Researcher: The target is 7,8-dihydroneopterin aldolase from Tissierellia bacterium.

Target sequence: MTKLLIEDLEVYGYHGVYDFEKTKGQPFVLNCQVKLKDQGDIADDLADTISYVDVLDTLVEGFSQTAYDLVEYAAQEICRQILALDDRIEEVCLRIMKTDPPVEARLSGLGVEVCRSSI

Starting minibinder: GVEELLQILRDNPDYEWFYRAIRRLVEKGLMTPDEGADVIRAMLAAPSPQEANQAYASLLSAIRRSR

Predicted starting complex, target first:
């Protein structure tokens, strides 16, 4: 089993229902796992792997193309976009965390994780 | 140059995150000074902060693909 991992990708966004989230934005951290369909052993060949640059670009541009009220919906749409990159992708899990959330609580972050499968 | 444009970002609290992000990429050699200047100019020309963020993300992707 092979997974492509993007860890702790820092992005900025305007997602959220609060006015200041929409107008001032806030920092987010993304964690993404892309599970590949079982292909057995691979060759030392770029054609035998998925480009992490394509996944990275989809995360960054997908997160920035619009502002959603719900980060759950943003995660859903970005997972679908990543799934569409290559037929060898079986599952995508995307975790979106607000690192400085507007809550009266002592925590390091607040967010969601959404997984989508091709099957 | 990029230093003058970085100072403009630094002086605007709404763009502090972007200042830090772009400065780091230029310092690490992951973005040239000319590329950094282009990104900042596109952000400053955008009609809203959300559109500035879109310009930032789109140009970063273009830079990565040019490598």
């Amino acid at each position: 089993m092979t997974k492509l991992l993007i860890e702790d990708l820092e992005v900025y966004g305007y997602h959220g229902v609060y006015d200041f989230e929409k107008t001032k934005g806030q920092p987010f951290v993304l964690n993404c796992q892309v599970k590949l369909k079982d292909q057995g052993d691979i060759a030392d060949d770029l054609a035998d792997t998925i480009s992490y640059v394509d996944v990275l670009d989809t995360l960054v541009e997908g997160f920035s193309q619009t502002a959603y009220d719900l980060v759950e919906y943003a995660a859903q749409e970005i997972c679908r976009q990543i799934l569409a990159l290559d037929d060898r992708i079986e599952e995508v899990c995307l975790r979106i965390m607000k690192t400085d959330p507007p809550v009266e609580a002592r925590l390091s972050g607040l967010g969601v994780e959404v997984c989508r499968s091709s099957i | 140059g990029v230093e003058e444009l970085l100072q403009i970002l630094r002086d605007n609290p709404d763009y502090e995150w972007f200042y830090r992000a772009i400065r780091r990429l230029v310092e690490k050699g992951l973005m040239t000074p000319d590329e950094g200047a282009d990104v900042i100019r596109a952000m400053l020309a955008a009609p809203s902060p959300q559109e500035a963020n879109q310009a930032y993300a789109s140009l970063l992707s273009a830079i990565r693909r040019s490598r």

Modeller: Every structure and every change in binding here is computed, and none is measured.

Researcher: The first mutant is Ser58Asp, in the binder's fourth helix, where the serine only grazes the target's Glu61. How does it fare?

Modeller: It ranks worse than the starting design, which remains our template. The aspartate puts a negative charge near the target's Glu61, and the two probably repel.

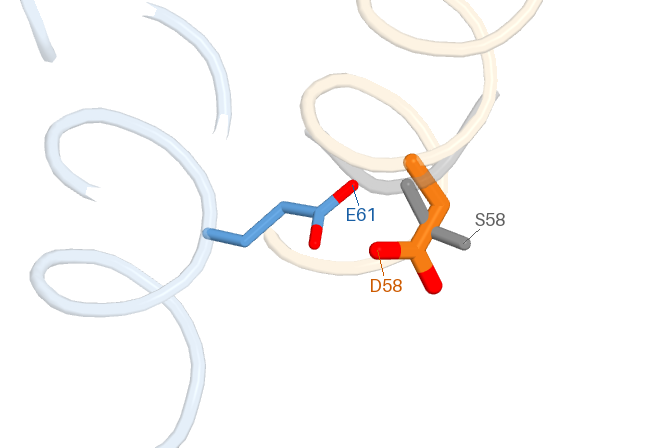
Ser58Asp beside the target's Glu61, with the old side chain gray, the new one orange and the target's residues blue. Throughout, dashed lines are the polar contacts of just the one model drawn; the description keeps to bonds found in a majority of the models.

Researcher: In the same helix, the binder's Gln54 rests against the target's Gln65 and hydrogen-bonds to its backbone. What does Gln54Arg do?

Modeller: Predicted binding is essentially unchanged, so the template stays. Arginine keeps both interactions and also lies against the target's Ser64, but the added contact and charge seem to bring little.

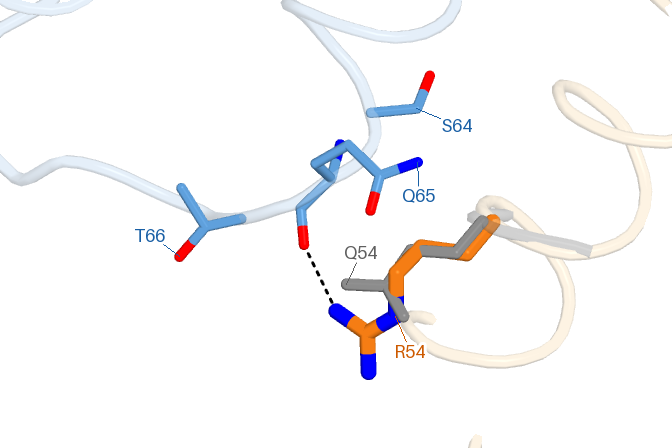
Gln54Arg with the target's Ser64, Gln65 and Thr66.

Researcher: And Gln54Lys, replacing that same glutamine against the target's Gln65?

Modeller: It also ranks about level and is not kept. Lysine preserves the packing and the backbone hydrogen bond. Elsewhere, the binder's Gln50 bonds to the backbone of target Lys22 and the binder's Arg65 meets target Val53, while the binder's Pro49 loses its packing against target Tyr14. Position 54 appears tolerant.

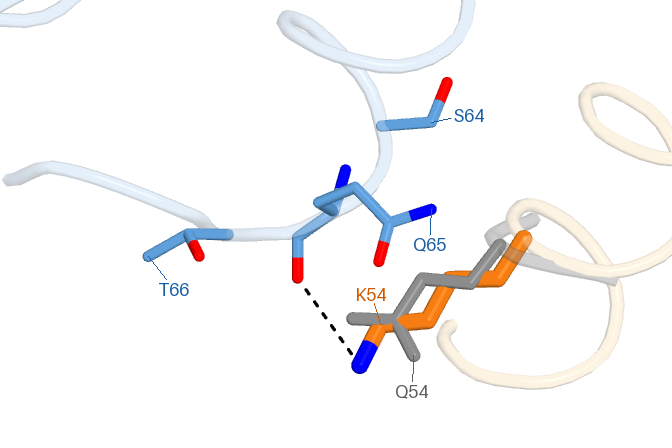
Lysine replacing the binder's Gln54, near the target's Ser64, Gln65 and Thr66.

Researcher: Over in the binder's second helix, Phe18 leans on Tyr12, in a strand of the target. What about Phe18His?

Modeller: Predicted binding is improved, and this becomes the template. Histidine still leans on the target's Tyr12, and the binder's Asn53 now packs there too, though the binder's Pro49 stops packing against target Tyr14. A smaller, more polar ring may let its neighbors settle around Tyr12, but the contacts give no firm explanation.

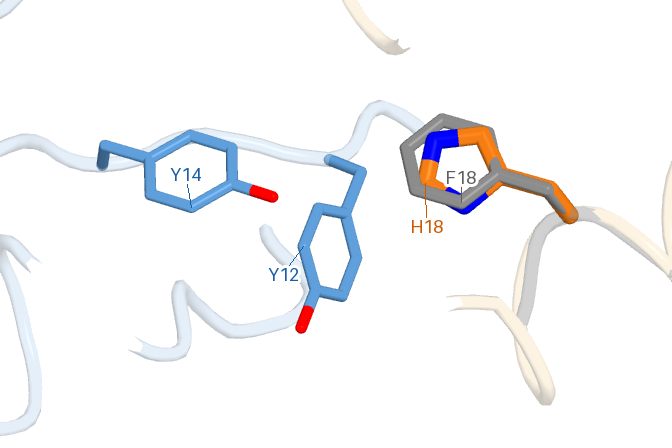
Phe18His with the target's Tyr12 and Tyr14.

Researcher: The binder's Arg65, in the fourth helix, forms salt bridges with the target's Asp54 and Asp57. What happens with Arg65Ala?

Modeller: The mutant ranks worse, so the arginine stays. Alanine makes no lasting contact, and a salt bridge from the binder's Arg24 to the target's Glu10 also disappears. The target's acidic helix probably favors a positive partner here.

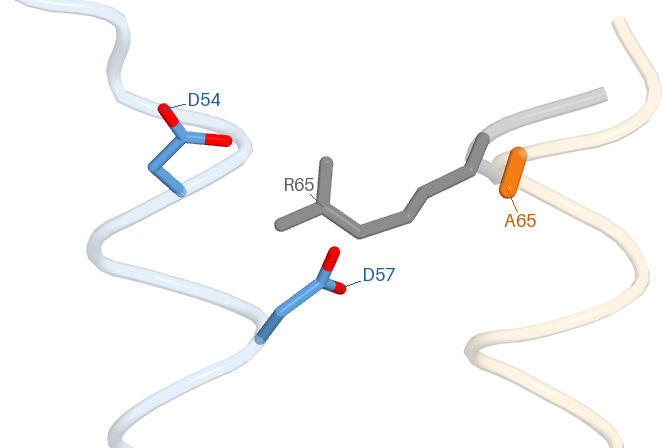
Arg65Ala opposite the target's Asp54 and Asp57.

Researcher: Nearby, the binder's Ala62 has no steady contact with the target. How does Ala62Arg compare?

Modeller: Predicted binding stays about the same, and so does the template. The arginine finds no partner either, suggesting that extra positive charge does little unless it faces an acidic group.

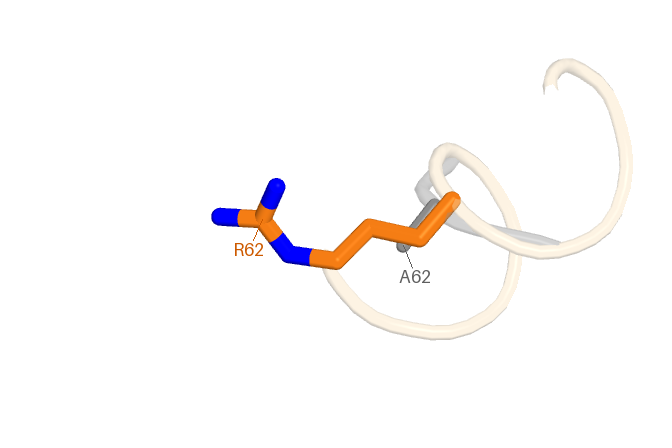
Ala62Arg on the binder, with no target residue close enough to draw.

Researcher: Ser61, in the binder's fourth helix, touches the target's Asp57 and Glu61 and hydrogen-bonds to the latter. What comes of Ser61Val?

Modeller: Stronger predicted binding, so valine joins the template. It gives up the hydrogen bond but fits against the target's Asp57, Val60 and Glu61, while the binder's Arg64 gains contact with target Val53. Even acidic side chains have nonpolar stems, and covering those along with Val60 probably outweighs an exposed hydrogen bond.

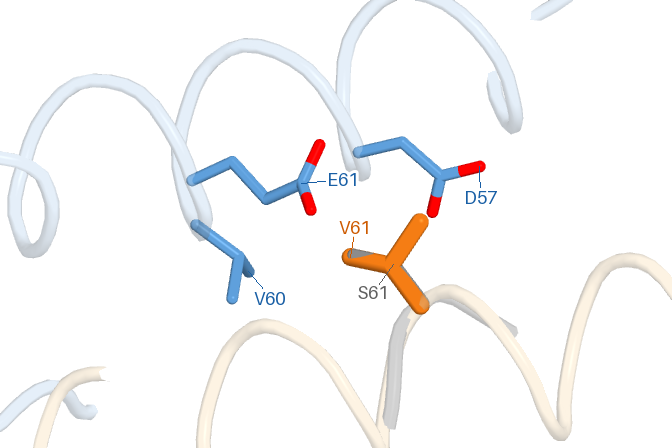
Ser61Val against the target's Asp57, Val60 and Glu61.

Researcher: One mutant combines Trp17Tyr, His18Leu, Gln50Tyr and Ala57Gln. The binder's Trp17 lies across target Glu10, Val11 and Tyr12, its His18 against target Tyr12, and its Gln50 against target Tyr14. Its Ala57 just brushes target Val60 and Ser64. What is the result?

Modeller: It ranks far worse and is set aside. The binder's Tyr17 bonds to the backbone of target Glu10 and touches target Tyr12 and Pro27, but its Leu18 loses contact. The binder's Tyr50 meets target Tyr14 and Ala67, and its Gln57 presses on target Val60 and Ser64, while its Val61 leaves Val60. A poorer grip on the strand or crowding at the helix could be responsible, but no swap is isolated.

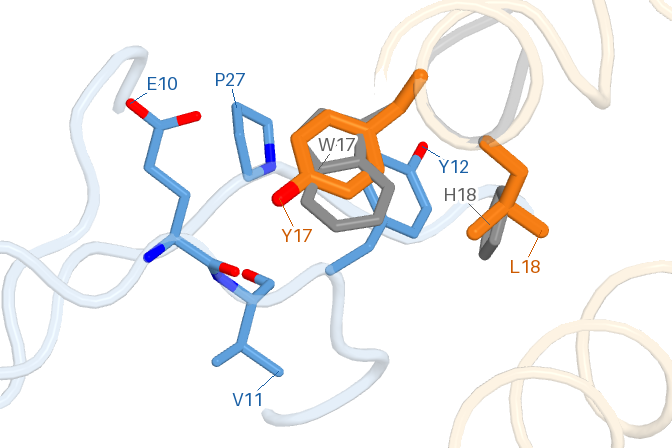
Trp17Tyr and His18Leu with the target's Glu10, Val11, Tyr12 and Pro27.

Researcher: What about Ala57Leu alone, in the binder's fourth helix, where the alanine brushes the target's Val60 and Ser64?

Modeller: Predicted binding is much weaker, and the template keeps alanine. Leucine contacts both target residues, and the binder's Gln54 gains a hydrogen bond to the backbone of target Ser64. Those gains don't explain the drop. Perhaps leucine is too long to sit comfortably between the helices.

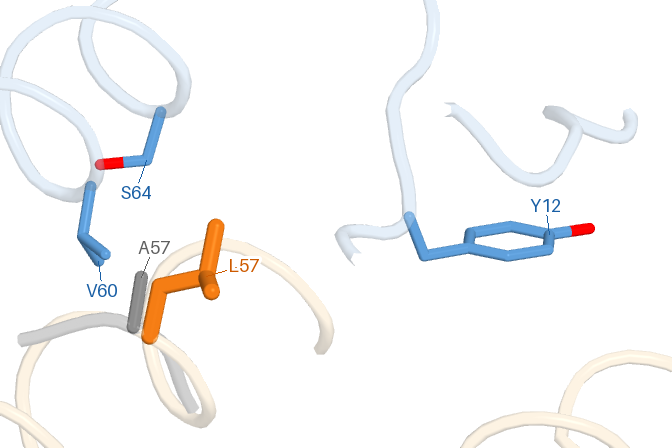
Ala57Leu among the target's Tyr12, Val60 and Ser64.

Researcher: Near the end of that helix, the binder's Arg64 lies along the target's Val53 and Leu56 and forms a salt bridge with its Asp57. How does Arg64Leu do?

Modeller: It ranks worse and is dropped. Leucine holds no steady contact, despite the hydrophobic residues nearby. Arginine probably suits the site because its long stem reaches them while its charged tip pairs with the aspartate.

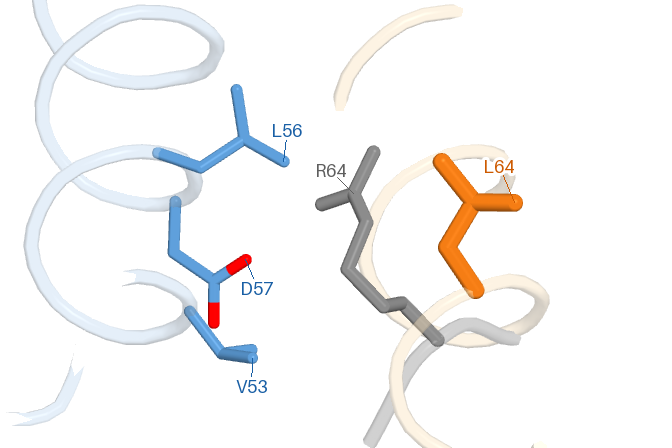
Arg64Leu with the target's Val53, Leu56 and Asp57.

Researcher: Take Asp14His, Gln50Ala, Arg64Met and Arg65Lys together. The binder's Asp14, in a loop, grazes target Tyr12, and its Gln50 touches target Tyr14. Both arginines pair with target Asp57, and Arg64 also covers target Val53 and Leu56. Where does that land?

Modeller: Predicted binding is greatly reduced, so none is kept. The binder's His14 skims target Tyr12 and Thr23, and its Ala50 still touches target Tyr14. Its Met64 hardly reaches target Val53 and Asp57, and its Lys65 touches Asp57 without a salt bridge. The lost charge pairing is a plausible cause, in line with the single swaps of those arginines.

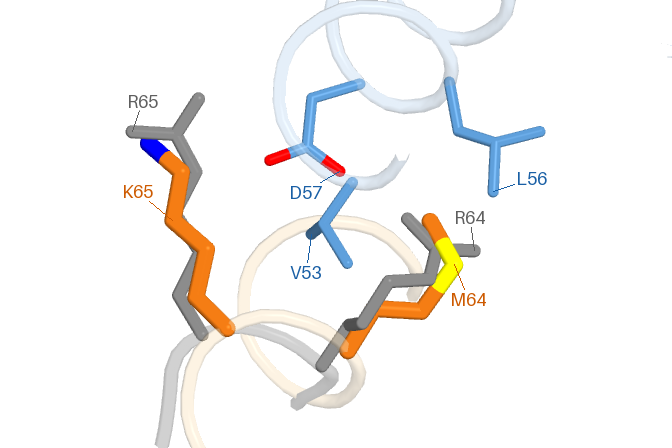
Arg64Met and Arg65Lys facing the target's Val53, Leu56 and Asp57.

Researcher: Back at the binder's Gln54, which hydrogen-bonds to the backbone of the target's Gln65, what does Gln54Thr give?

Modeller: No real change in ranking, so glutamine remains. Threonine bonds to the backbone of the target's Ser64 instead and rests against its Gln65, apparently an even trade.

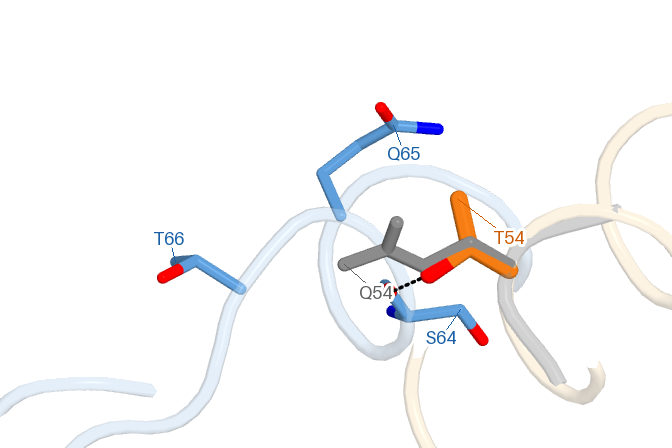
Gln54Thr with the target's Ser64, Gln65 and Thr66.

Researcher: Consider Pro49Asp, Gln50Ala, Val61Ala and Arg64Pro, all in the fourth helix. The binder's Pro49 and Gln50 sit against target Tyr14, Pro49 with a backbone hydrogen bond. Its Val61 covers target Asp57, Val60 and Glu61, and its Arg64 holds target Val53, Leu56 and Asp57. What happens?

Modeller: This mutant ranks far worse, and the template stands. It cannot be placed reliably on the target, so its contacts are unknown. The swaps alter both ends of the contacting helix, and proline can disrupt a helix, but their separate effects cannot be told apart.

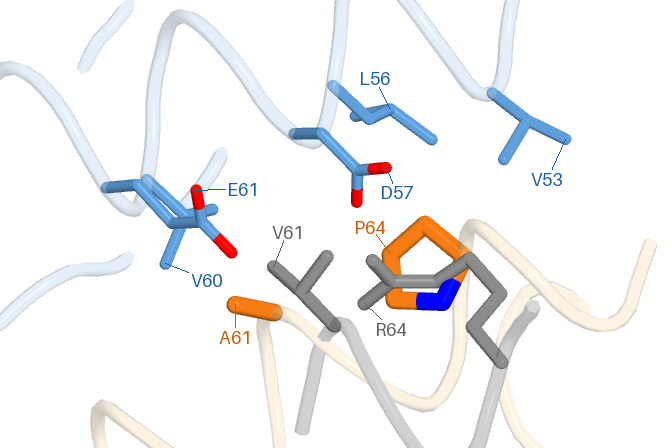
Val61Ala and Arg64Pro with the target's Val53, Leu56, Asp57, Val60 and Glu61.

Researcher: And Trp17Met, Pro49Trp, Gln50Trp and Arg65Gln? The binder's Trp17 covers target Glu10, Val11 and Tyr12, its Pro49 and Gln50 meet target Tyr14, and its Arg65 pairs with target Asp57.

Modeller: Much weaker predicted binding rules it out, and its position on the target is uncertain. Losing a broad ring and a charge while adding bulk beside the target's Tyr14 loop could all contribute.

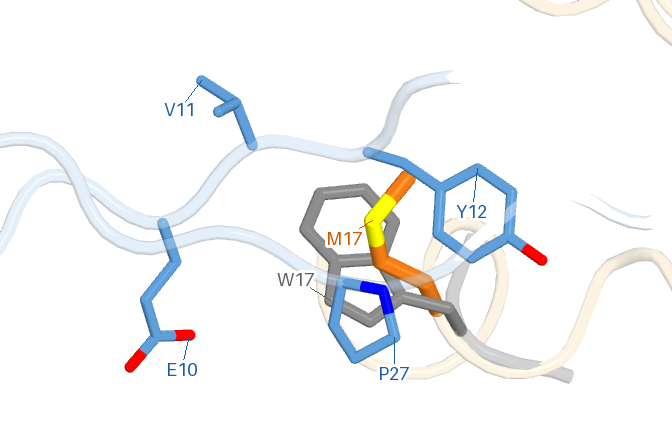
Trp17Met, laid onto the template's pose, with the target's Glu10, Val11, Tyr12 and Pro27.

Researcher: The binder's Val61 sits against the target's Asp57, Val60 and Glu61. What does Val61Arg do there?

Modeller: Predicted binding is reduced, so valine stays. Arginine touches the target's Asp57 and Glu61 and forms a salt bridge with the latter, but misses its Val60. The binder's Arg65 also takes over from Arg64 against target Val53. Compact nonpolar packing seems to be worth more here than a charge pair.

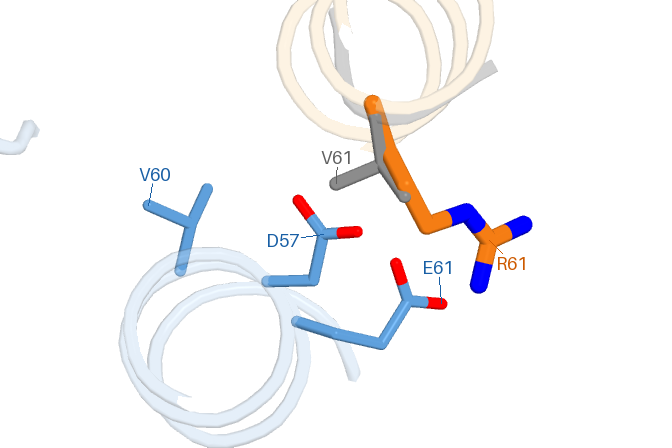
Val61Arg with the target's Asp57, Val60 and Glu61.

Researcher: Another mutant carries Trp17Phe, Asn53Arg, Ala57Glu and Ser58Tyr. The binder's Trp17 covers target Glu10, Val11 and Tyr12. Its Asn53 bonds to the backbone of Tyr12 and touches both that residue and target Tyr14. Its Ala57 grazes target Val60 and Ser64, and its Ser58 target Glu61. How does it rank?

Modeller: Far worse, with no trustworthy placement, so it is discarded. Larger side chains along the binder's fourth helix may crowd the interface, and its Glu57 would face an acidic helix, but these are guesses about a combined change.

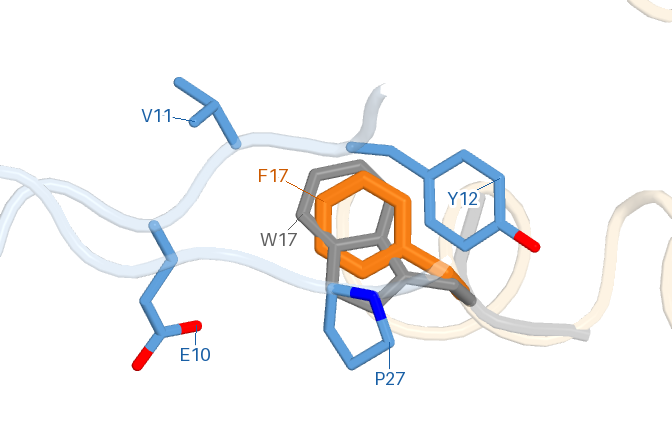
Trp17Phe, overlaid on the template's pose, near the target's Glu10, Val11, Tyr12 and Pro27.

Researcher: What of Trp17Phe with His18Tyr, Val26Leu and Gln54Arg? The binder's Trp17 and His18 share target Tyr12, with Trp17 also on target Glu10 and Val11. Its Val26, in the second helix, makes no steady contact, and its Gln54 bonds to the backbone of target Gln65.

Modeller: Predicted binding is weaker, and the template is retained. Both new rings keep the old partners, and the binder's Leu26 stays clear of the target. Its Arg54 touches target Gln65 without the hydrogen bond, while its Gln50 gains one to the backbone of target Lys22. Gln54Arg alone is neutral in an earlier template, so the rings may fit less well, though the contacts don't show why.

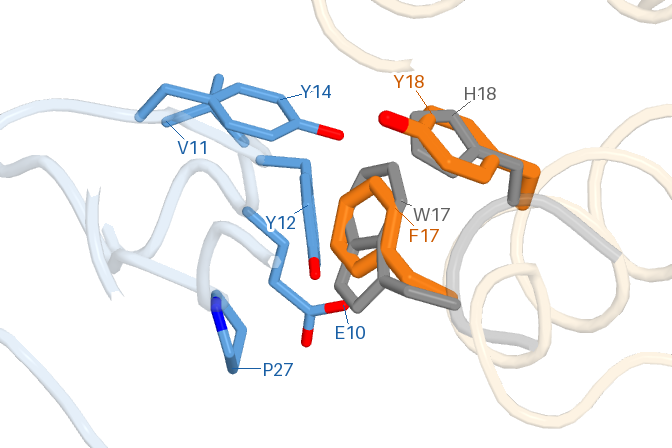
Trp17Phe and His18Tyr with the target's Glu10, Val11, Tyr12, Tyr14 and Pro27.

Researcher: Now Arg24Glu, Leu25Ser, Ala57Val and Leu60Ala. The binder's Arg24, in the second helix, only skims target Glu10, and its Ala57 brushes target Val60 and Ser64. Its Leu25 and Leu60 have no steady target contact. What is the outcome?

Modeller: It ranks better, and the whole set enters the template. The binder's Val57 nestles against target Val60, Glu61 and Ser64, while its Glu24, Ser25 and Ala60 make no lasting contact. Its Gln54 adds a bond to the backbone of target Ser64, and its Val61 leaves target Val60. Valine may fill a space too tight for leucine, but the accompanying swaps could matter as well, so it cannot take sole credit.

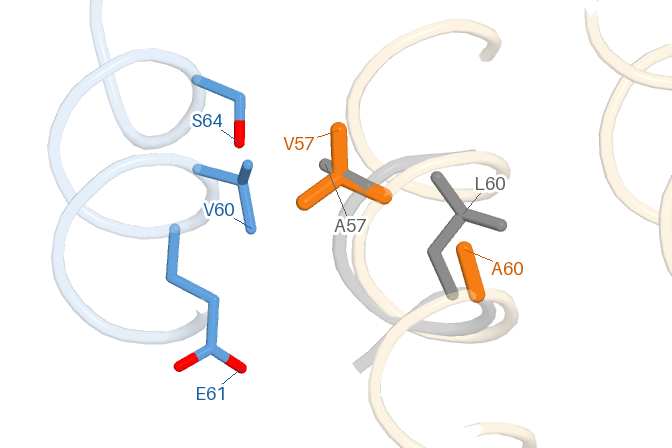
Ala57Val and Leu60Ala with the target's Val60, Glu61 and Ser64.

Researcher: In this template, the binder's Gln54 bonds to the backbones of the target's Ser64 and Gln65. What does Gln54Lys do here?

Modeller: Predicted binding is about unchanged, and glutamine stays. Lysine rests against the target's Gln65 without either hydrogen bond, which suggests that those bonds add little overall.

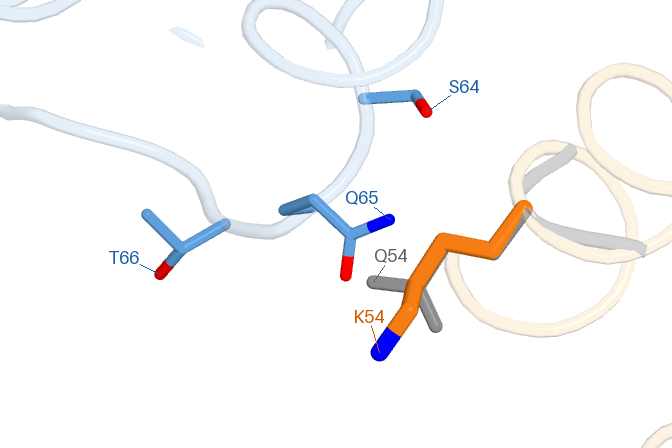
Gln54Lys beside the target's Ser64, Gln65 and Thr66.

Researcher: Which design is best overall?

Modeller: The current template, carrying Phe18His, Arg24Glu, Leu25Ser, Ala57Val, Leu60Ala and Ser61Val. It ranks far better than the start, and its interface is predicted with confidence.

Final sequence: GVEELLQILRDNPDYEWHYRAIRESVEKGLMTPDEGADVIRAMLAAPSPQEANQAYVSLAVAIRRSR

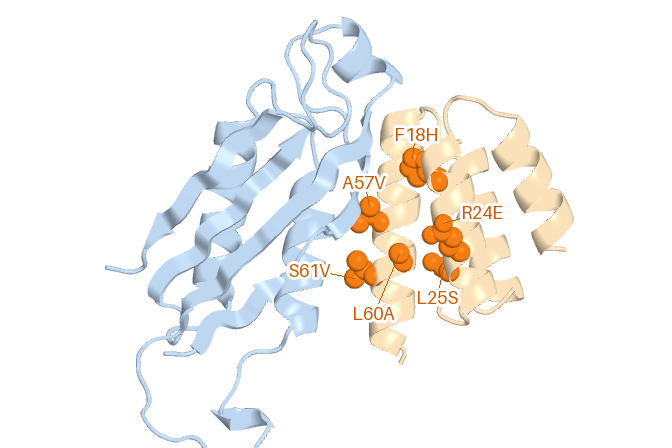
The final complex, with the target pale blue, the binder pale orange and side chains that differ from the start as orange spheres.

Researcher: So what does this target want from a binder?

Modeller: At the target's strand from Glu10 to Tyr12, the predictions favor the binder's Trp17 with histidine beside it at 18. The binder's Pro49, Gln50 and Asn53 hold the target's Tyr14, with Asn53 also bonding to the backbone of target Tyr12. Trp17 and this trio change only in combined mutants, so their individual importance is less certain.

Against the target's helix, the predictions favor compact nonpolar side chains: valine at binder position 61 and, more tentatively, at 57. They also favor the binder's Arg64 and Arg65, which pair with the target's Asp57, Arg65 also reaching its Asp54 and Arg64 covering its Val53 and Leu56. Binder position 54 accepts varied polar residues, and arginine at 62 adds nothing evident.

On the binder, the predictions argue against aspartate at 58, leucine at 57, arginine at 61 and nonpolar replacements for Arg64 or Arg65. Extra contacts alone are a poor guide here, as size and the placement of charge appear to matter more.